# Fitting a nanobody to a Nocardia DUF2945 protein

How does a nanobody grip a surface where greasy and charged groups lie side by side? This site on the DUF2945 domain-containing protein from Nocardia mixes tryptophan, leucine, valine and small polar residues on its strands with nearby histidine, aspartate, lysine and arginine. A binder has to cover nonpolar surface while leaving polar groups with either water or a partner.

Target sequence: MFDKLAVGDSVAWWADSHGRGVEAHDPKAVLRSGRVVSVHHHPTEPNRVVACLVECRAPAAGVYIATIRPDQGHQPTVLTRADDH

Starting nanobody: QVQLVESGGGLVQAGGSLRLSCAVSGRTRGVLATGWFRQAPGKEREFVAGINWFEGTTYVADSAKGRFTISRDNAKNSVYLQMDSLKPEDTALYYCAAAPLVSVDERYRPSGYAYWGQGTQVTVSS

Structure prediction before any mutation:
Amino acid sequence: MFDKLAVGDSVAWWADSHGRGVEAHDPKAVLRSGRVVSVHHHPTEPNRVVACLVECRAPAAGVYIATIRPDQGHQPTVLTRADDH
Amino acid sequence: QVQLVESGGGLVQAGGSLRLSCAVSGRTRGVLATGWFRQAPGKEREFVAGINWFEGTTYVADSAKGRFTISRDNAKNSVYLQMDSLKPEDTALYYCAAAPLVSVDERYRPSGYAYWGQGTQVTVSS
Repeated sequence: MFDKLAVGDSVAWWADSHGRGVEAHDPKAVLRSGRVVSVHHHPTEPNRVVACLVECRAPAAGVYIATIRPDQGHQPTVLTRADDH
Repeated sequence: QVQLVESGGGLVQAGGSLRLSCAVSGRTRGVLATGWFRQAPGKEREFVAGINWFEGTTYVADSAKGRFTISRDNAKNSVYLQMDSLKPEDTALYYCAAAPLVSVDERYRPSGYAYWGQGTQVTVSS
């Protein structure tokens, strides 16, 4: 749920190799995860999240920023809240 | 799609032990969270223990800490609840539950889980 995302949260989602959101059971699905670094809302709908930037770590790429978006089909799950660290 | 079958329940005296098993089958690709819930007559279904297969992290309800241990066996697609030092208060119908992922806000709640077993009865006599 995008509307529950907060900076500092650890999140995970399922995406294909092109970064589009897919269902967990999809054969193309790869689990992605990271920590939320910013949350962006619709300019006239303040409860509507349109994008979230996530700091991720990968063995080959190191640290990188991924953008997750409802319009790309991403369905993030919050694994840990910032306050629970 | 995903089937969960619990086993291992039964009648045991207080202070005894039981090991519950949950066999997970069907479309199991991407199922990364499993948990145990219980329901005593006249009470709401309550969280007992859960495991995140992704990170290997386990969560145990305060009432079960130090007595119950959740674990998994990837080769058998099975999750186990080892219950030690059982008390009459542990008497309940125990359900296995699963989901692709479970959020921090939902992992202690039945609503966080998409798939459910039929339950196995645990009865602890005094």

Structures and outcomes alike are computed, not measured, and reflect how a model judges each predicted interface. Numbering is sequential along each chain, and residues belong to the nanobody unless marked as the target's.

The starting nanobody is the first working design. In CDR1, R27 lies against target H25, R29 against target P27, and L32 against target W14. F54 of CDR2 covers target L31, S33 and L79. In CDR3, P100 meets target A24, L101 meets target A12 and T77, V104 meets target V78 and R81, and D105 forms a salt bridge with target R81.

## R27->L, V102->Q, S103->M, R107->D

What is the expected affinity change for this design?

Result: A large decrease. R27 gives up the side chain resting on target H25, while three CDR3 residues that skim target T77 to L79 change in size or charge. No reliable pose emerges to show which replacement matters.

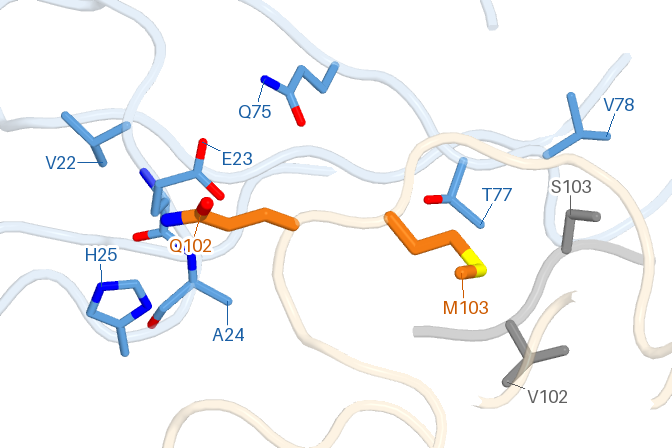
V102->Q and S103->M are laid onto the earlier pose near target T77 and V78, with old side chains gray, new ones orange and target residues blue. Throughout, dashed lines are the polar contacts of just the one model drawn; the discussion ignores those that don't recur across predictions.

## P100->W, L101->Y, S103->N

Do these replacements cost us anything in binding?

Result: Yes, much predicted binding is lost. Bulky aromatics replace the CDR3 residues that meet target A24, A12 and T77. Crowding is plausible, though the new complex is too uncertain to confirm it.

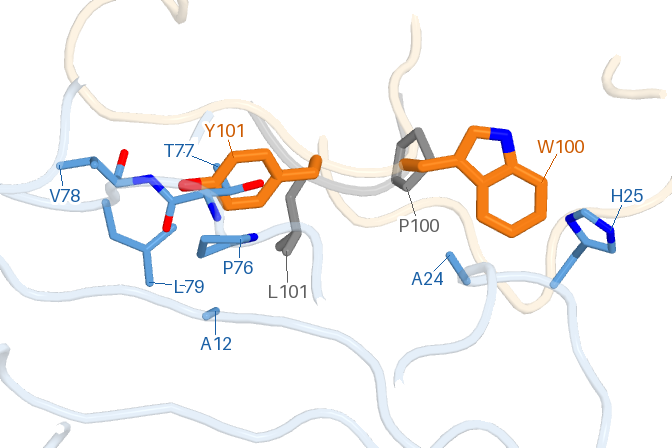
L101->Y and P100->W are overlaid on the earlier pose near target A12, A24 and T77.

## G30->I, V104->P, D105->E

Does this set make the association less stable?

Result: Yes, far less stable in the prediction, with no dependable pose. V104 shares a backbone hydrogen bond with target V78. Proline lacks an amide hydrogen and restricts the backbone, so it may disrupt that pairing, although the other replacements could contribute.

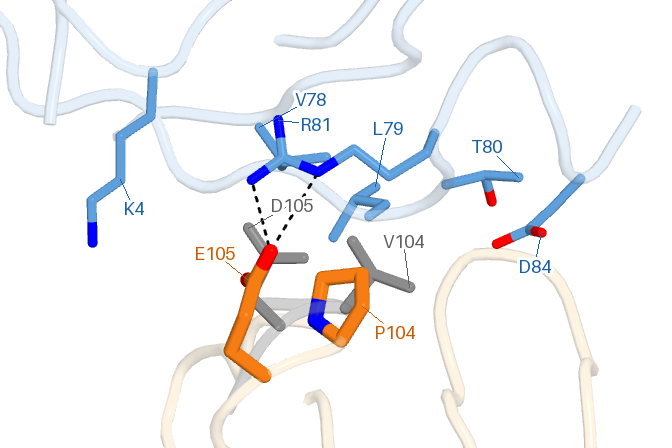
V104->P and D105->E appear with target K4, V78 and R81.

## S103->L, D105->L

Does this pair strengthen or weaken the complex?

Result: It greatly weakens the modelled complex, leaving the pose unresolved. Leucine cannot reproduce the salt bridge from D105 to target R81, and may be too large where S103 grazes target T77 and V78.

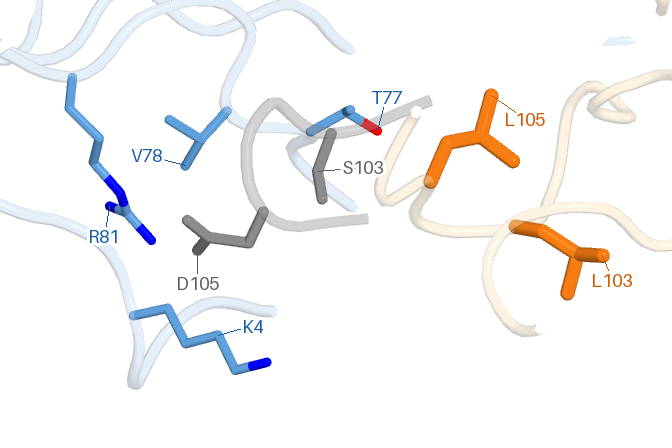
S103->L and D105->L are superimposed on the earlier pose beside target T77, V78 and R81.

## P100->L, S103->D, R107->P

What affinity change is expected here?

Result: A large drop, without a trustworthy pose. CDR3 loses one proline at target A24, gains another near target L79, and swaps a positive charge for a negative one nearby. A change in loop shape is one possible cause.

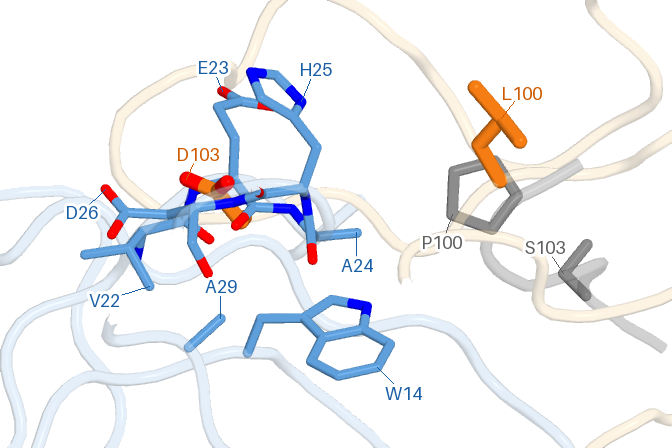
P100->L and S103->D are laid onto the earlier pose with target W14, A24 and H25.

## R29->Y, D105->E

Does this pair cost any binding?

Result: Yes, predicted binding falls, and the pose becomes uncertain. R29 donates hydrogen bonds to the backbone of target D26, P27 and A29, an arrangement tyrosine is unlikely to match. Glutamate keeps the charge at 105 but extends its reach.

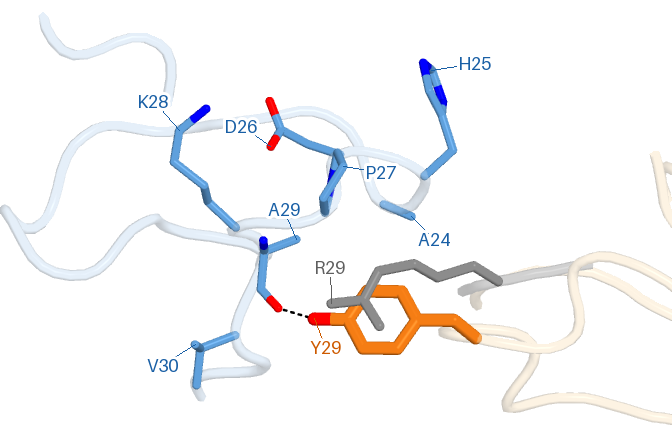
R29->Y is shown beside target D26, P27 and A29.

## R27->G, R29->L, P100->D

Do these replacements destabilize the association?

Result: Yes, the predicted association is much less stable. Both CDR1 arginines facing the target's H25 to A29 loop disappear, and a carboxylate replaces the ring against target A24. This may loosen the hold on that loop, but no clear pose is available to check.

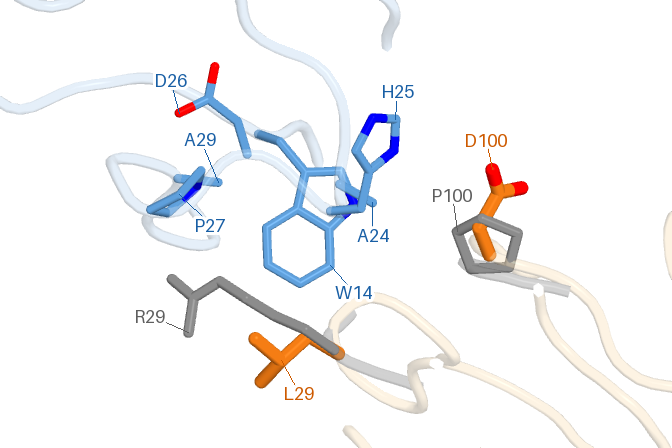
R29->L and P100->D are overlaid on the earlier pose near target A24, D26 and P27.

## E55->Q, D105->Y

Is the complex strengthened or weakened?

Result: It is predicted to be stronger, and this becomes the working design. Y105 trades the salt bridge for packing against target K4, V78 and R81. An aromatic ring suits both valine and the long carbon stems of lysine and arginine. In CDR2, neutral Q55 settles against target L79, which E55 only brushes. Either replacement, or both, could supply the gain.

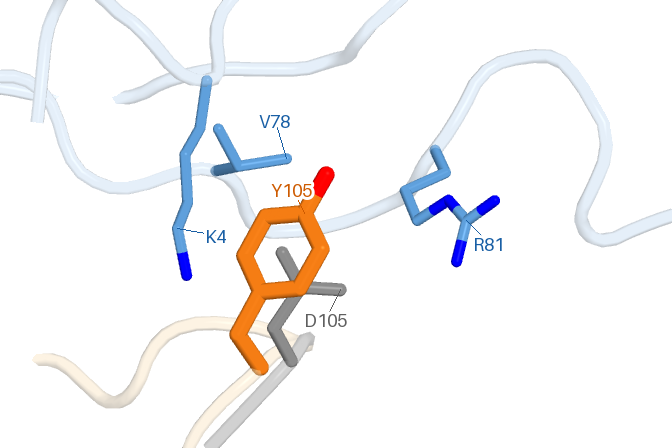
D105->Y appears with target K4, V78 and R81.

## G56->N, V102->P, Y108->R

How is affinity expected to change?

Result: It increases, and all three replacements carry forward. Positions 56 and 108 have no lasting target contact before or after, and P102 merely grazes target T77. Elsewhere, L101 gains packing against target L79, and R107 hydrogen-bonds to that residue's backbone. R29 loses its hydrogen bonds to the target loop but picks up target H25. Proline may favor a useful CDR3 shape, though its effect is not isolated.

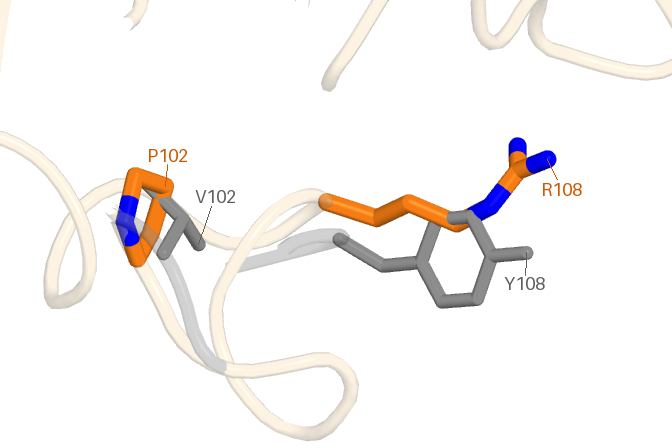
V102->P and Y108->R are shown with no target residue close enough to draw.

## R29->Q, Y105->I, R107->P

Is there a binding cost to this set?

Result: Yes, a large predicted one, and the nanobody adopts a different pose. Q29 lets go of target H25 and P27. I105 leaves target K4, V78 and R81 for a backbone hydrogen bond with target L31, while P107 meets target W14 instead of bonding to target L79. The new contacts apparently do not repay those lost.

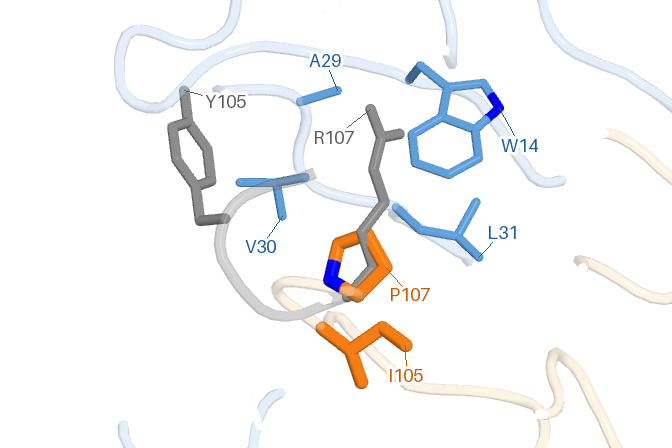
Y105->I and R107->P appear near target W14 and L31, with the old binder laid onto the new pose.

## R29->D, G30->S, F54->V, S103->R

Does the association become less stable?

Result: Yes, computed stability falls sharply, and no settled pose remains. Valine offers less surface than F54 spreads over target L31, S33 and L79, while D29 reverses a charge near target D26. Lost packing and repulsion are both candidates.

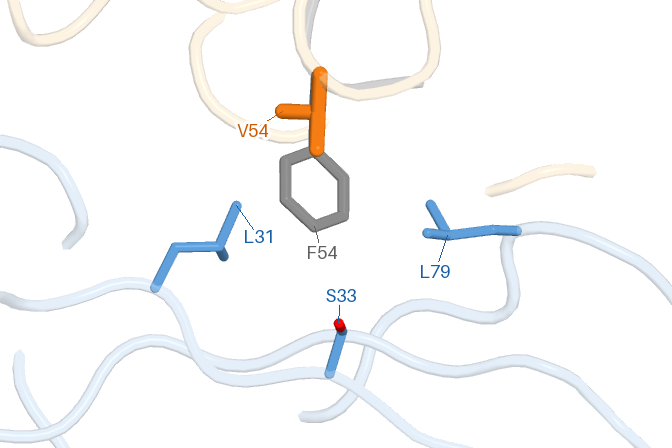
F54->V is superimposed on the earlier pose beside target L31, S33 and L79.

## F54->W, L101->Y

Do these replacements strengthen or weaken the complex?

Result: They weaken it greatly in the prediction. F54 and L101 both lean on target L79, so enlarging them together may overfill a shared space. The new contacts cannot be assigned reliably.

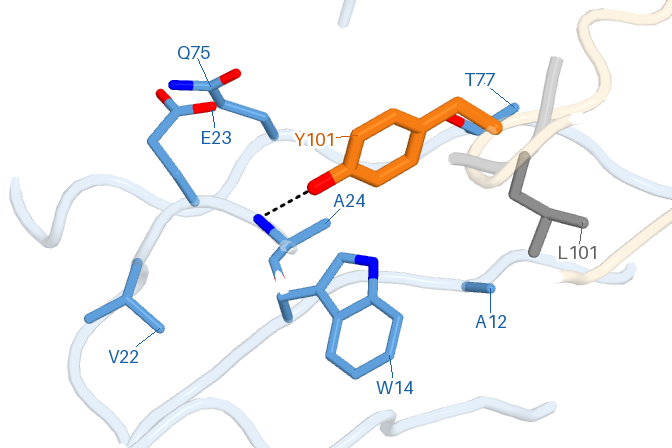
L101->Y is shown with target A12, W14 and T77.

## R27->K, T34->S, W53->R, R109->K

What is the expected effect on affinity?

Result: An increase, making this the working design. None of these positions holds a steady target contact immediately before or after the change. Elsewhere, L101 gains target L31 and R29 loses target H25. The effect may be indirect, since the contacts do not clearly explain it.

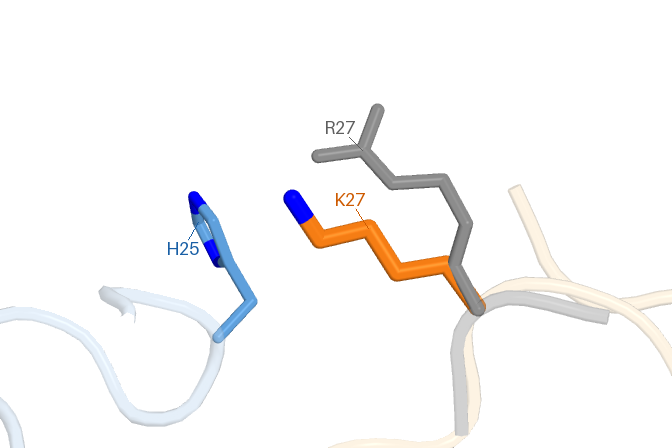
R27->K appears with target H25.

## R29->G, G30->P, S103->G, Y105->T

Does this combination cost us binding?

Result: Yes, the predicted loss is large, and the pose is unclear. Glycine removes the side chain touching target P27, and threonine probably cannot span target K4, V78 and R81 as Y105 does. New glycines and a proline may also reshape the loops.

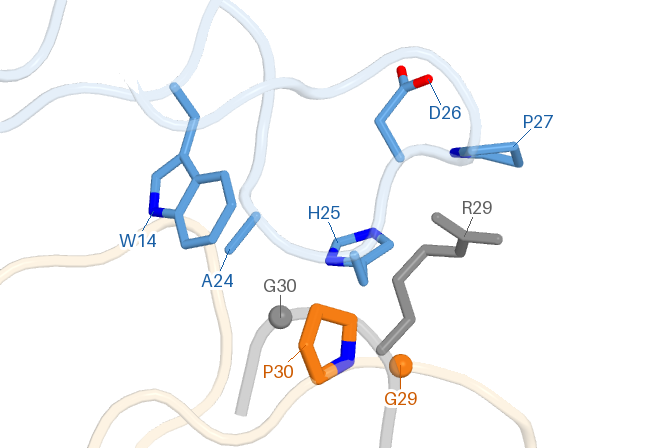
R29->G and G30->P are laid onto the earlier pose near target W14, A24 and P27.

## P100->S, V104->F, Y105->F

Does this trio make the association less stable?

Result: Yes, the modelled association is far less stable, although most contacts survive. S100 exchanges packing at target A24 for a hydrogen bond to target W14. F104 keeps the backbone bond to target V78 and adds target L79, and F105 retains tyrosine's partners. L101, however, loses target L31. These shifts do not readily explain so large a loss.

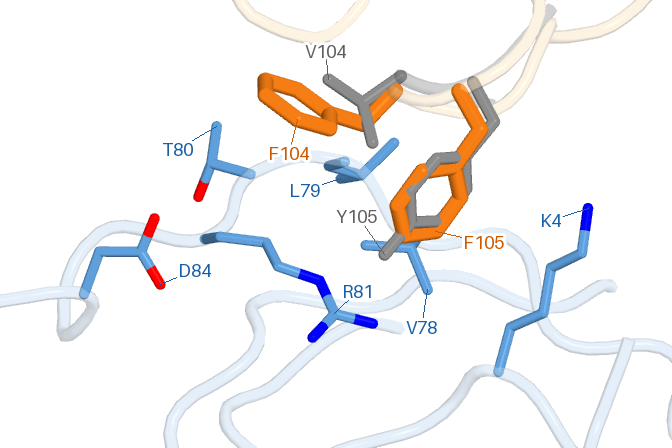
V104->F and Y105->F are shown with target K4, V78, L79 and R81.

## K27->L, L32->S, Y105->S, R107->K

Does the complex become stronger or weaker?

Result: It is predicted to be much weaker, with no convincing pose. Small, polar serines replace L32 against target W14 and Y105 against target K4, V78 and R81, probably sacrificing packing in both places. Lysine may also miss the bond from R107 to target L79.

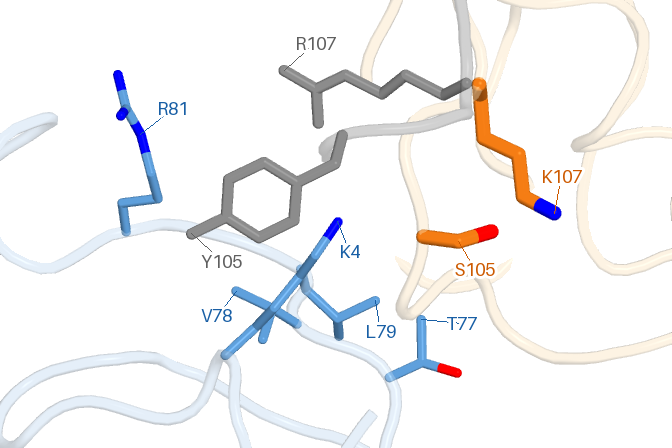
Y105->S and R107->K are overlaid on the earlier pose beside target K4, L79 and R81.

## L101->A, S103->G, V104->F

Which way is affinity expected to move?

Result: Steeply down. Alanine is probably too short to bridge target L31 and L79 as L101 does, while phenylalanine adds bulk where the backbone pairs with target V78. The pose is too doubtful to test either idea.

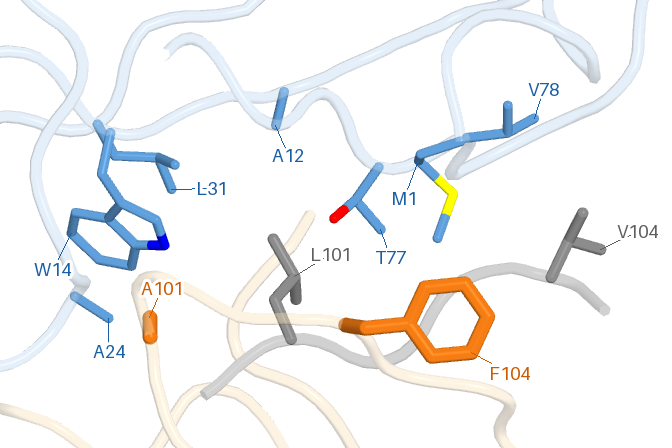
V104->F and L101->A are superimposed on the earlier pose near target L31, T77 and V78.

## S103->N, Y105->Q

Do we pay for this pair in binding?

Result: Yes, predicted binding drops heavily. N103 gains a backbone hydrogen bond with target T77, and L101 and V104 add packing. Yet Q105 only brushes target R81, where tyrosine also covers target K4 and V78. Losing the ring plausibly outweighs the additions.

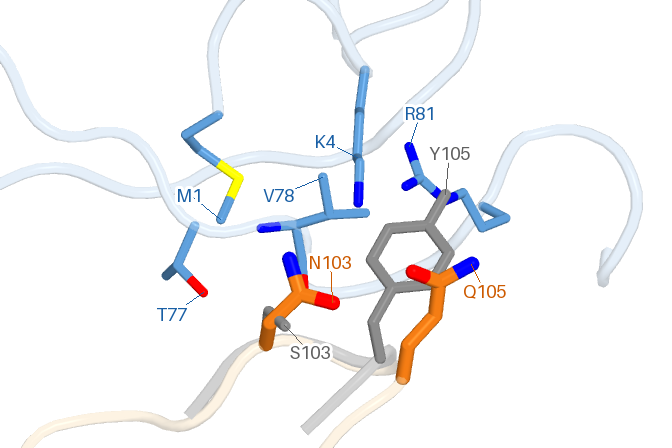
Y105->Q and S103->N appear with target K4, T77, V78 and R81.

## Q55->I, S103->L, Y105->W

Is the association less stable with these replacements?

Result: Yes, much less stable by prediction, and the nanobody cannot be placed with confidence. All three side chains become more hydrophobic, including Q55 at target L79. Extra bulk at 103 and 105 may fit poorly around target V78.

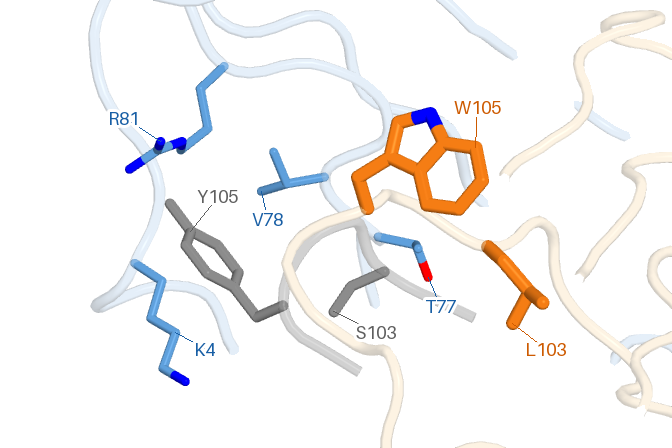
Y105->W and S103->L are laid onto the earlier pose beside target K4, T77, V78 and R81.

## The final design and what this target wants

The best design carries E55->Q and D105->Y, then G56->N, V102->P and Y108->R, and finally R27->K, T34->S, W53->R and R109->K. Its predicted binding is far better than that of the starting nanobody, with moderate confidence in the interface.

Final sequence: QVQLVESGGGLVQAGGSLRLSCAVSGKTRGVLASGWFRQAPGKEREFVAGINRFQNTTYVADSAKGRFTISRDNAKNSVYLQMDSLKPEDTALYYCAAAPLPSVYERRKPSGYAYWGQGTQVTVSS

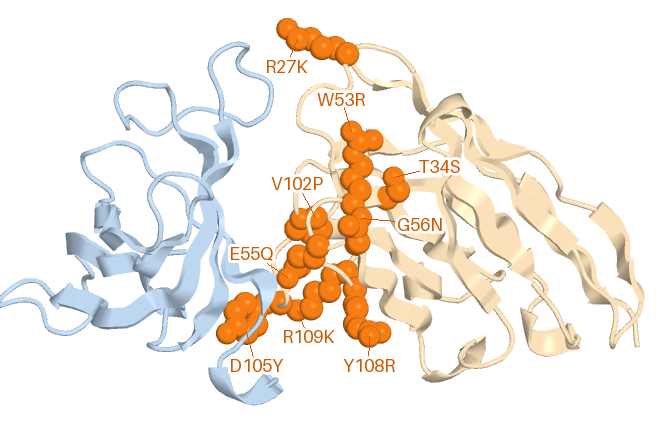
The final complex shows the target in pale blue, the binder in pale orange, and side chains that differ from the start as orange spheres.

The predictions favor well-sized hydrophobic side chains over the target's strands: L32 on target W14, and F54 and L101 on target L31 and L79, with neutral Q55 alongside. They also favor hydrogen bonds to the target backbone, from compact V104 to target V78 and from R107 to target L79. Tyrosine at 105 covers target K4, V78 and R81, while R29 and P100 hold the target loop at P27 and A24.

Every design changes several residues, so preferences at single positions remain inferences. With that limit, the predictions favor keeping R29, P100, S103 and Y105, and exploring positions at the margins of the interface. They argue against resizing F54 or L101, placing proline at 104 or 107, and adding bulk at 103 or 104.